User: The target is a bacterial type II toxin-antitoxin system HicA family toxin: MPKKIRELIRELGNSGFYEISRAGKGSHRKFAHLNYSGSVTVSGNPSDDAKPYQEKQVRIASEVTKS

The starting antibody Fv, numbered sequentially along each chain, is: VH: EVQLVESGGGLVQPGGSLRLSCAASGFTLDTYAVHWVRQAPGKGLEWVAATYPGYGRSTYADSVKGRFTISADTSKNTAYLQMNSLRAEDTAVYYCARGLDESSTYLAYWGQGTLVTVSS VL: DIQMTQSPSSLSASVGDRVTITCRASQSIYDLLAWYQQKPGKAPKLLIYSASSLQSGVPSRFSGSRSGTDFTLTISSLQPEDFATYYCQQTANYGTFGQGTKVEIK

Modelled complex:
């Protein structure tokens, strides 16, 4: 079963990512990590099913930033 | 234009303390992370610490954890590296640097460096 | 933790030569790698980011590439001003640098 968007955001938070949302409205949320130069943007409502590319992006970010 | 200027380097005895400053211009520390990178004489580059003051985040290399504290005063647009319990192996030129974007560790902008010498 | 093994530690080459410098990561870092040039007495200068993207103002003779965990910096035709030490930096976690490659002009 696909993860929910809120689960991806929780996983990012557990990996030390923090939200740096910018000007503009909408469901796009940008996350940063001081040790990680990739960017992570998560779109969609927290209750929506995540798309495969979103799950992959979060998995990569979480894997490389694990201590 | 983006500029970073380090200051506060000098000679200090082992066990002593020193505070380095990194004065930033052309951007604000509210929105950009700042990094410290050091280079021992004749040696390679070593990442030391980073802070992202607008988000209250700081991180450290294991070699300095518990001894160094990175901070910033955004009203002065200046970052600091407080170095305590200094050892001979901390002798290096210390650079402050900023990434390509707000949180990037691709370090596009560097200061001139400030020399810290720890010797008895 | 991610270790970067950079080779060679030094090399000598003539003006016009093609020069390659490699870094190998101890685990996958995807494209999260930068290359820097440092001349004596100066701060490092960013050349390449995201493994292959050329930084603004860097001559096009510099290029970067990736094959798995192996990363290469290439100088297609070495110039006298390219005498420097070159460093890779992984940017996936904590920004670890390679040990450097000193390029000497014959």
């Amino acid at each position: 079963m696909p993860k929910k968007i809120r689960e991806l955001i929780r996983e990012l938070g557990n990996s030390g990512f923090y939200e740096i949302s910018r000007a503009g409205k909408g469901s796009h949320r940008k996350f940063a990590h001081l040790n990680y130069s990739g960017s992570v943007t998560v779109s969609g409502n927290p209750s929506d099913d995540a798309k495969p590319y979103q799950e992959k992006q979060v998995r990569i970010a979480s894997e490389v930033t694990k201590s | 234009e983006v500029q970073l200027v380090e200051s506060g380097g000098g000679l200090v005895q082992p066990g002593g303390s020193l505070r380095l400053s990194c004065a930033a211009s052309g951007f604000t520390l509210d929105t950009y992370a700042v990094h410290w990178v050091r280079q021992a004489p004749g040696k390679g580059l070593e990442w030391v610490a980073a802070t992202y003051p607008g988000y209250g985040r700081s991180t450290y290399a294991d070699s300095v954890k518990g001894r160094f504290t990175i901070s910033a005063d955004t009203s002065k647009n200046t970052a600091y590296l407080q170095m305590n319990s200094l050892r001979a192996e901390d002798t290096a030129v210390y650079y402050c640097a900023r990434g390509l974007d707000e949180s990037s560790t691709y370090l596009a902008y560097w200061g001139q460096g400030t020399l810290v010498t720890v010797s008895s | 933790d991610i270790q970067m093994t950079q080779s060679p530690s030094s090399l000598s080459a003539s003006v016009g030569d093609r020069v390659t410098i490699t870094c190998r990561a101890s685990q996958s870092i995807y494209d999260l790698l930068a290359w820097y040039q440092q001349k004596p007495g100066k701060a490092p200068k960013l050349l390449i980011y995201s493994a292959s993207s050329l930084q603004s103002g860097v001559p096009s003779r510099f290029s970067g590439s990736r094959s798995g965990t192996d990363f290469t910096l290439t100088i297609s035709s070495l110039q006298p001003e390219d005498f420097a030490t070159y460093y890779c930096q992984q940017t996936a976690n904590y920004g670890t640098f390679g040990q450097g490659t000193k390029v000497e002009i014959k």

Expert: Every structure and binding outcome here is predicted, and none is measured.

User: Is the design with heavy A33K and V34I predicted to bind more poorly than the start?

Expert: No, far better, and it becomes the incumbent. Heavy Ala33 only grazes target Leu34, whereas lysine packs against it and hydrogen-bonds to the backbone of target His33 and Tyr36. Its long, amine-tipped side chain suits exposed loop carbonyls. Heavy position 34 makes no steady contact either way, so lysine is the likelier contributor.

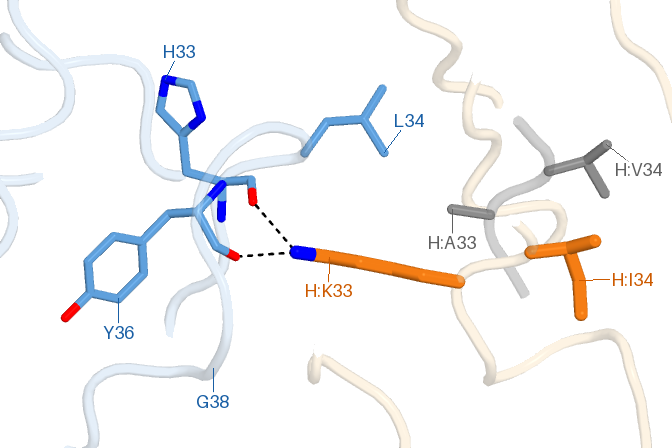
Heavy A33K and V34I near target His33, Leu34 and Tyr36, with old side chains gray, new ones orange and target residues blue. The close-ups each come from a single predicted structure, whose polar contacts are dashed; the discussion ignores those that don't recur across predictions.

User: Will light T91I and N93Y strengthen predicted engagement?

Expert: No, they weaken it relative to the incumbent. Light Thr91 shares a backbone hydrogen bond with target Ser37, which isoleucine loses, perhaps through its extra bulk. Light Tyr93 packs on target Val64 instead of Thr65, and heavy Thr59 loses target Asn35.

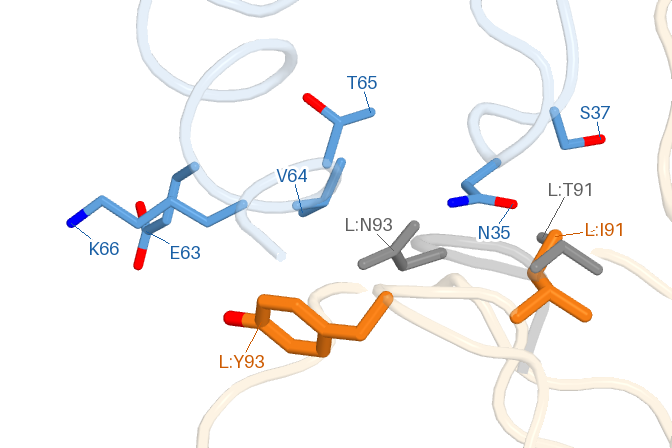
Light T91I and N93Y near target Asn35, Ser37, Val64 and Thr65.

User: Characterise the effect of heavy A50G with light Y30L.

Expert: Very unfavourable: predicted binding suffers greatly. Heavy Ala50 merely brushes target Leu34, but light Tyr30 covers the target's helical Ile60 and Val64 and hydrogen-bonds to Glu63. Leucine lacks the ring and hydroxyl, although this design cannot be placed reliably enough to confirm that explanation.

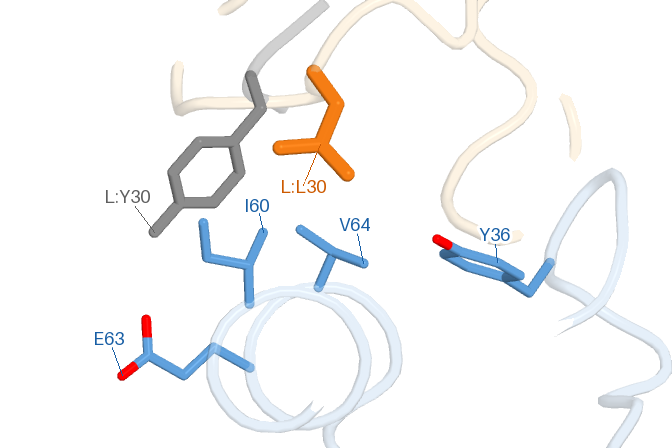
Light Y30L near target Ile60, Glu63 and Val64.

User: Is predicted binding better after heavy S103D and light T91V, or not?

Expert: Better, yes, and both are carried forward. Heavy Asp103 keeps serine's backbone bond to target Gly38, while adding a salt bridge to Lys30 and a hydrogen bond to Ser39, natural partners for a carboxylate. Light Val91, about threonine's size, preserves the bond to target Ser37. The new contacts point to aspartate, without isolating it.

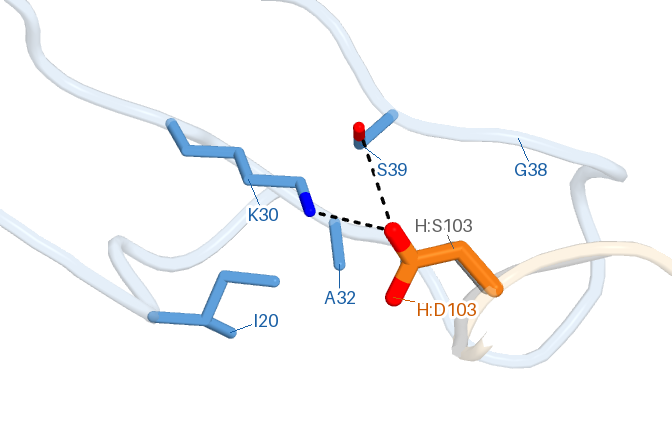
Heavy S103D near target Lys30, Gly38 and Ser39.

User: Do heavy L29I and light L32K make a poorer predicted binder?

Expert: Yes, poorer. Heavy position 29 has no stable contact before or after. Light Lys32 packs on target Tyr36 as leucine does and adds a bond to the Ser37 backbone. However, heavy Asp103 loses its salt bridge, and a new one between heavy Glu102 and target Arg22 apparently doesn't compensate.

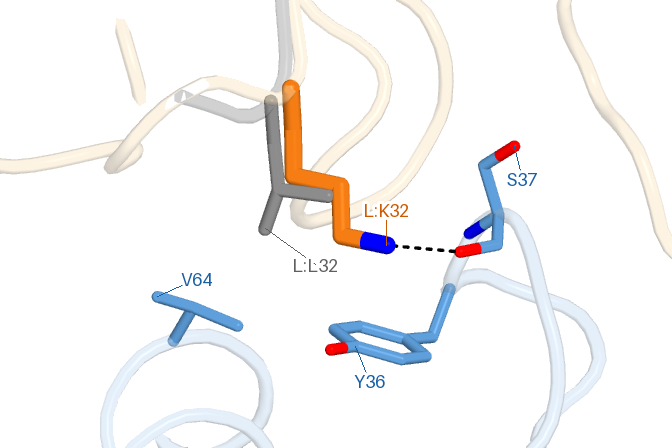
Light L32K near target Tyr36, Ser37 and Val64.

User: Will heavy Y52R and Y55H let the antibody engage more strongly?

Expert: Yes, more strongly in the prediction, making this the incumbent. Heavy Arg52 retains tyrosine's packing on target Tyr18 but loses Leu34. Heavy His55 still packs on target Tyr18 and Ile20, without the hydrogen bond to the Ile20 backbone. Both side chains can stack on an aromatic ring, but these reduced contacts don't explain the gain.

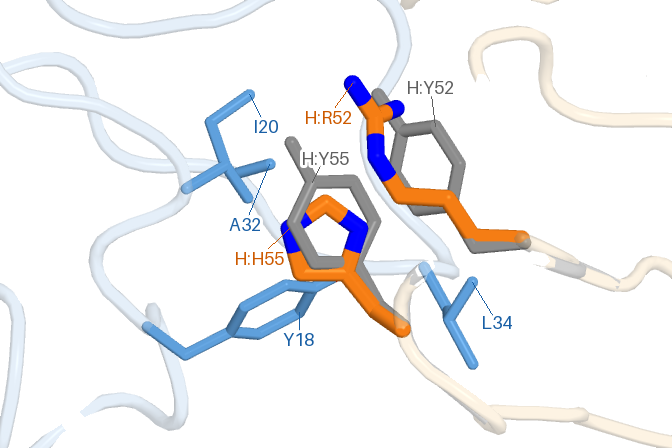
Heavy Y52R and Y55H near target Tyr18, Ile20 and Leu34.

User: How do heavy R57Y and E102R affect binding?

Expert: Predicted binding suffers badly. Heavy Arg57 spans target Tyr18 and Leu34, while tyrosine reaches only Tyr18. Heavy Arg102 loses glutamate's faint contact with target Lys30, possibly through charge repulsion. Heavy Lys33 also loses a hydrogen bond to the target Leu34 backbone.

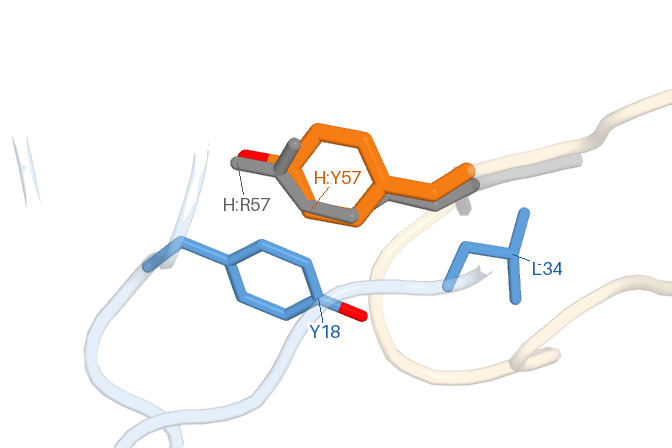
Heavy R57Y near target Tyr18 and Leu34.

User: Is binding better after heavy Y106W and light Y94W?

Expert: No, it is predicted to be far worse. Light Tyr94 packs on target Asn35 and pairs with its backbone, whereas tryptophan hardly reaches it. Heavy Trp106 loses tyrosine's marginal contact with target Ser37. The larger rings may displace this target loop.

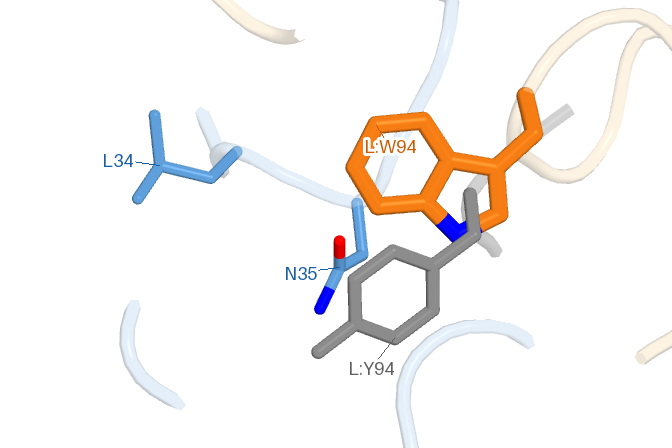
Light Y94W near target Leu34 and Asn35.

User: Is the design with heavy R57Y and light Y30N a poorer binder?

Expert: Yes, far poorer by prediction. It replaces heavy Arg57, which lies against target Tyr18 and Leu34, and light Tyr30, which covers the target helix. No dependable binding arrangement emerges, so the new contacts are unknown and neither replacement can be singled out.

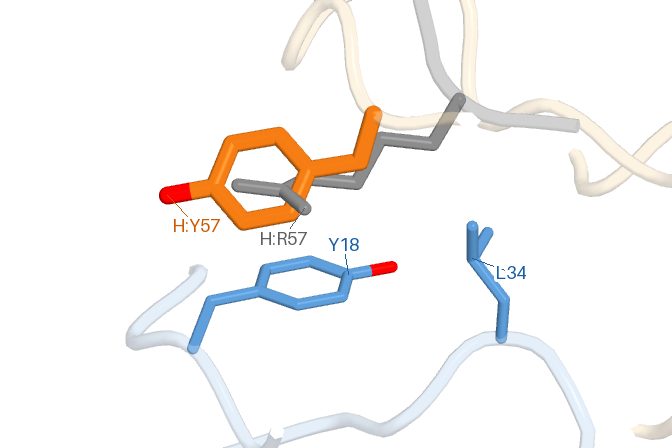
Heavy R57Y near target Tyr18 and Leu34.

User: Will heavy T51S and light V91L strengthen engagement?

Expert: No, predicted engagement is much weaker. Heavy position 51 skims target Leu34 either way. Light Leu91 loses valine's backbone bond to target Ser37, and heavy Thr59 loses target Asn35. Isoleucine shows the same pattern, suggesting that light position 91 has room only for a small side chain.

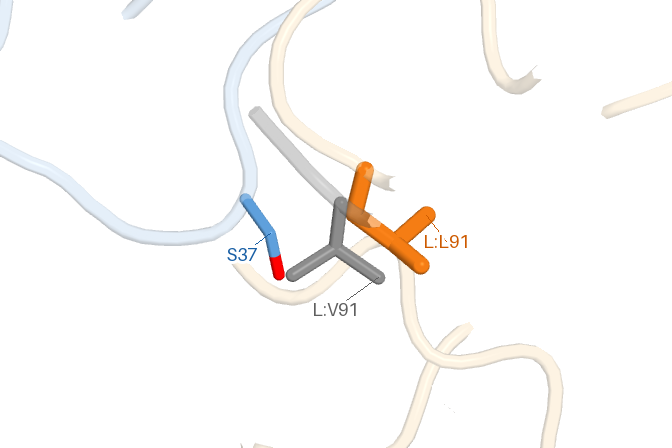
Light V91L near target Ser37.

User: Characterise the effect of heavy R52Y with R57Q.

Expert: Unfavourable: predicted binding declines. Heavy Tyr52 packs on target Ala32 and Leu34 instead of Tyr18, which heavy His55 also loses. Heavy Gln57 keeps arginine's packing and adds a hydrogen bond to target Tyr18. Reduced coverage of that ring may outweigh the added bond.

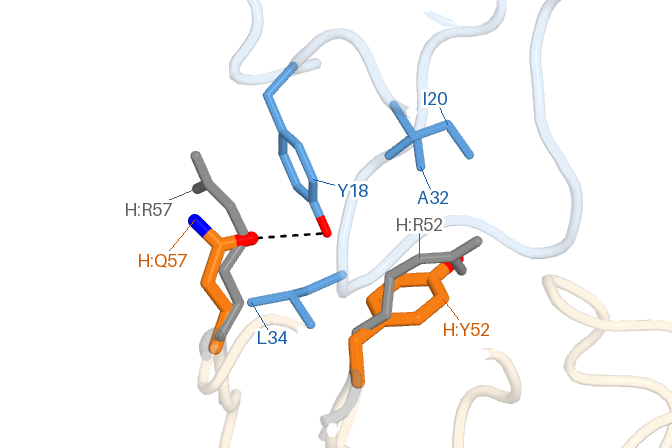
Heavy R52Y and R57Q near target Tyr18, Ala32 and Leu34.

User: Is predicted binding better after heavy T105N and light Y94F, or not?

Expert: Not better; about the same, so the incumbent stays. Heavy Asn105 keeps threonine's contacts with target Ser37 and gains a bond to the Leu34 backbone, just as heavy Lys33 loses one. Light Phe94 retains tyrosine's contacts with target Asn35, suggesting the hydroxyl is dispensable.

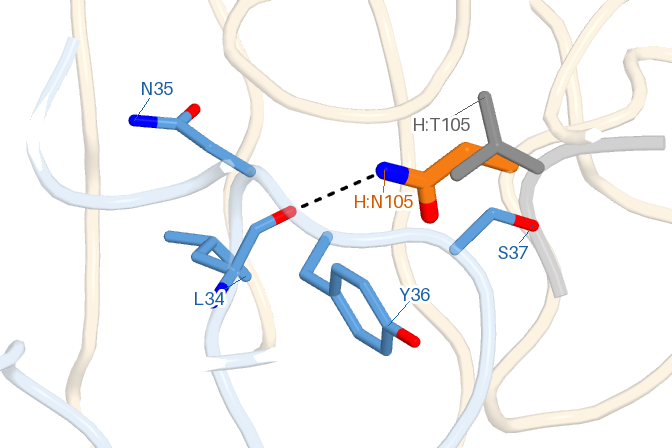
Heavy T105N near target Leu34 and Ser37.

User: Do heavy H55S and light Y30V give a poorer binder?

Expert: Yes, the prediction is poorer. Heavy Ser55 gives up histidine's packing on target Tyr18 and Ile20. Light Val30 scarcely meets target Ile60 and loses tyrosine's contacts with Glu63 and Val64. Both seem too short for these surfaces.

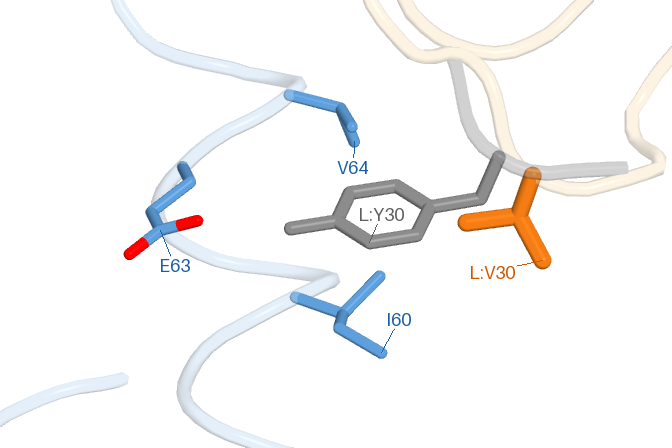
Light Y30V near target Ile60, Glu63 and Val64.

User: Will heavy K33Q and T105N let it engage more strongly?

Expert: No, far less strongly, as modelled. Heavy Gln33 still packs on target Leu34 but loses lysine's bonds to the His33, Leu34 and Tyr36 backbone. Heavy Asn105 again holds target Ser37 and bonds to Leu34. Since T105N is tolerated alongside light Y94F, losing lysine is the probable cause.

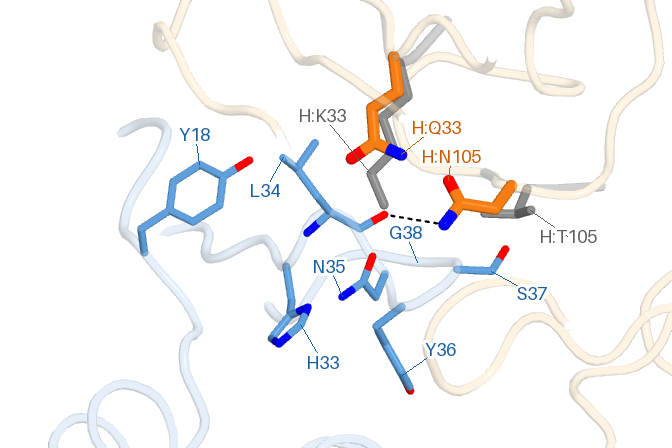
Heavy K33Q and T105N near target His33, Leu34, Tyr36 and Ser37.

User: What is the effect of heavy H55Y with D103S?

Expert: Strongly unfavourable for predicted binding. Heavy Tyr55 keeps histidine's packing and adds a bond to the target Ser21 backbone. Heavy Ser103 loses aspartate's salt bridge to target Lys30 and its bonds to Gly38 and Ser39. That loss plausibly dominates, though both replacements undo parts of earlier improvements.

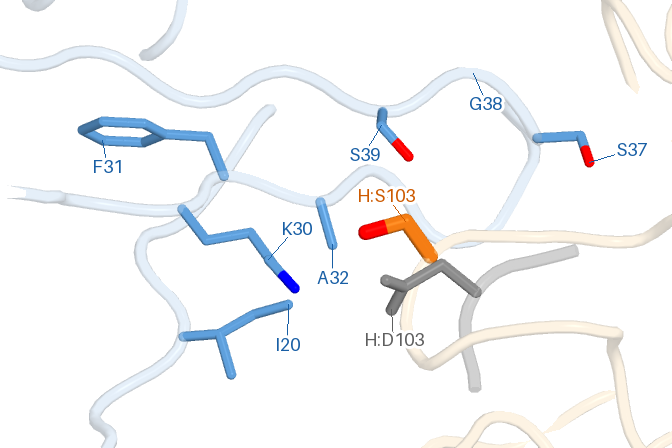
Heavy D103S near target Lys30, Gly38 and Ser39.

User: Which design is best overall, and what does this target want?

Expert: The best combines heavy A33K, V34I, Y52R, Y55H and S103D with light T91V: VH: EVQLVESGGGLVQPGGSLRLSCAASGFTLDTYKIHWVRQAPGKGLEWVAATRPGHGRSTYADSVKGRFTISADTSKNTAYLQMNSLRAEDTAVYYCARGLDEDSTYLAYWGQGTLVTVSS VL: DIQMTQSPSSLSASVGDRVTITCRASQSIYDLLAWYQQKPGKAPKLLIYSASSLQSGVPSRFSGSRSGTDFTLTISSLQPEDFATYYCQQVANYGTFGQGTKVEIK

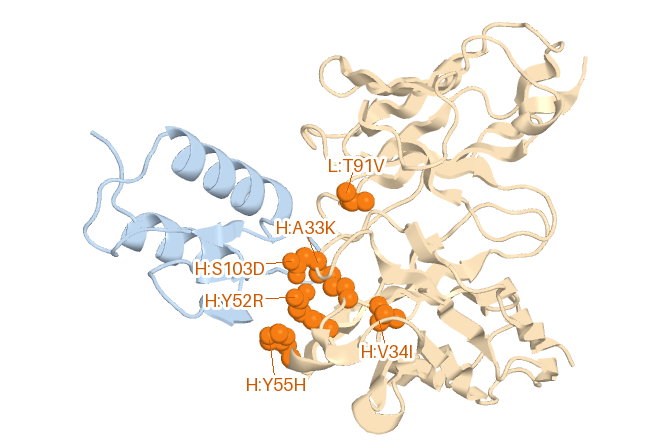
The whole final complex, with the target pale blue, the antibody pale orange and side chains differing from the start as orange spheres.

It is predicted to bind far better than the start, with moderate confidence in its interface. Because replacements come in pairs, individual preferences remain inferences.

The predictions favour gripping the target loop from His33 to Ser39 largely through its backbone. That means lysine at heavy 33, a small residue such as valine at light 91, and tyrosine or perhaps phenylalanine at light 94, with heavy Thr59 and Thr105 holding target Asn35 and Ser37. Aspartate at heavy 103 complements target Lys30 and Ser39.

Flanking that loop, they favour heavy Arg52, His55 and Arg57 around target Tyr18, and light Tyr30 against the target helix at Ile60, Glu63 and Val64. They disfavour extra bulk at light 91 or 94, smaller side chains at light 30, replacing heavy Arg57, and removing the charges at heavy 33 or 103.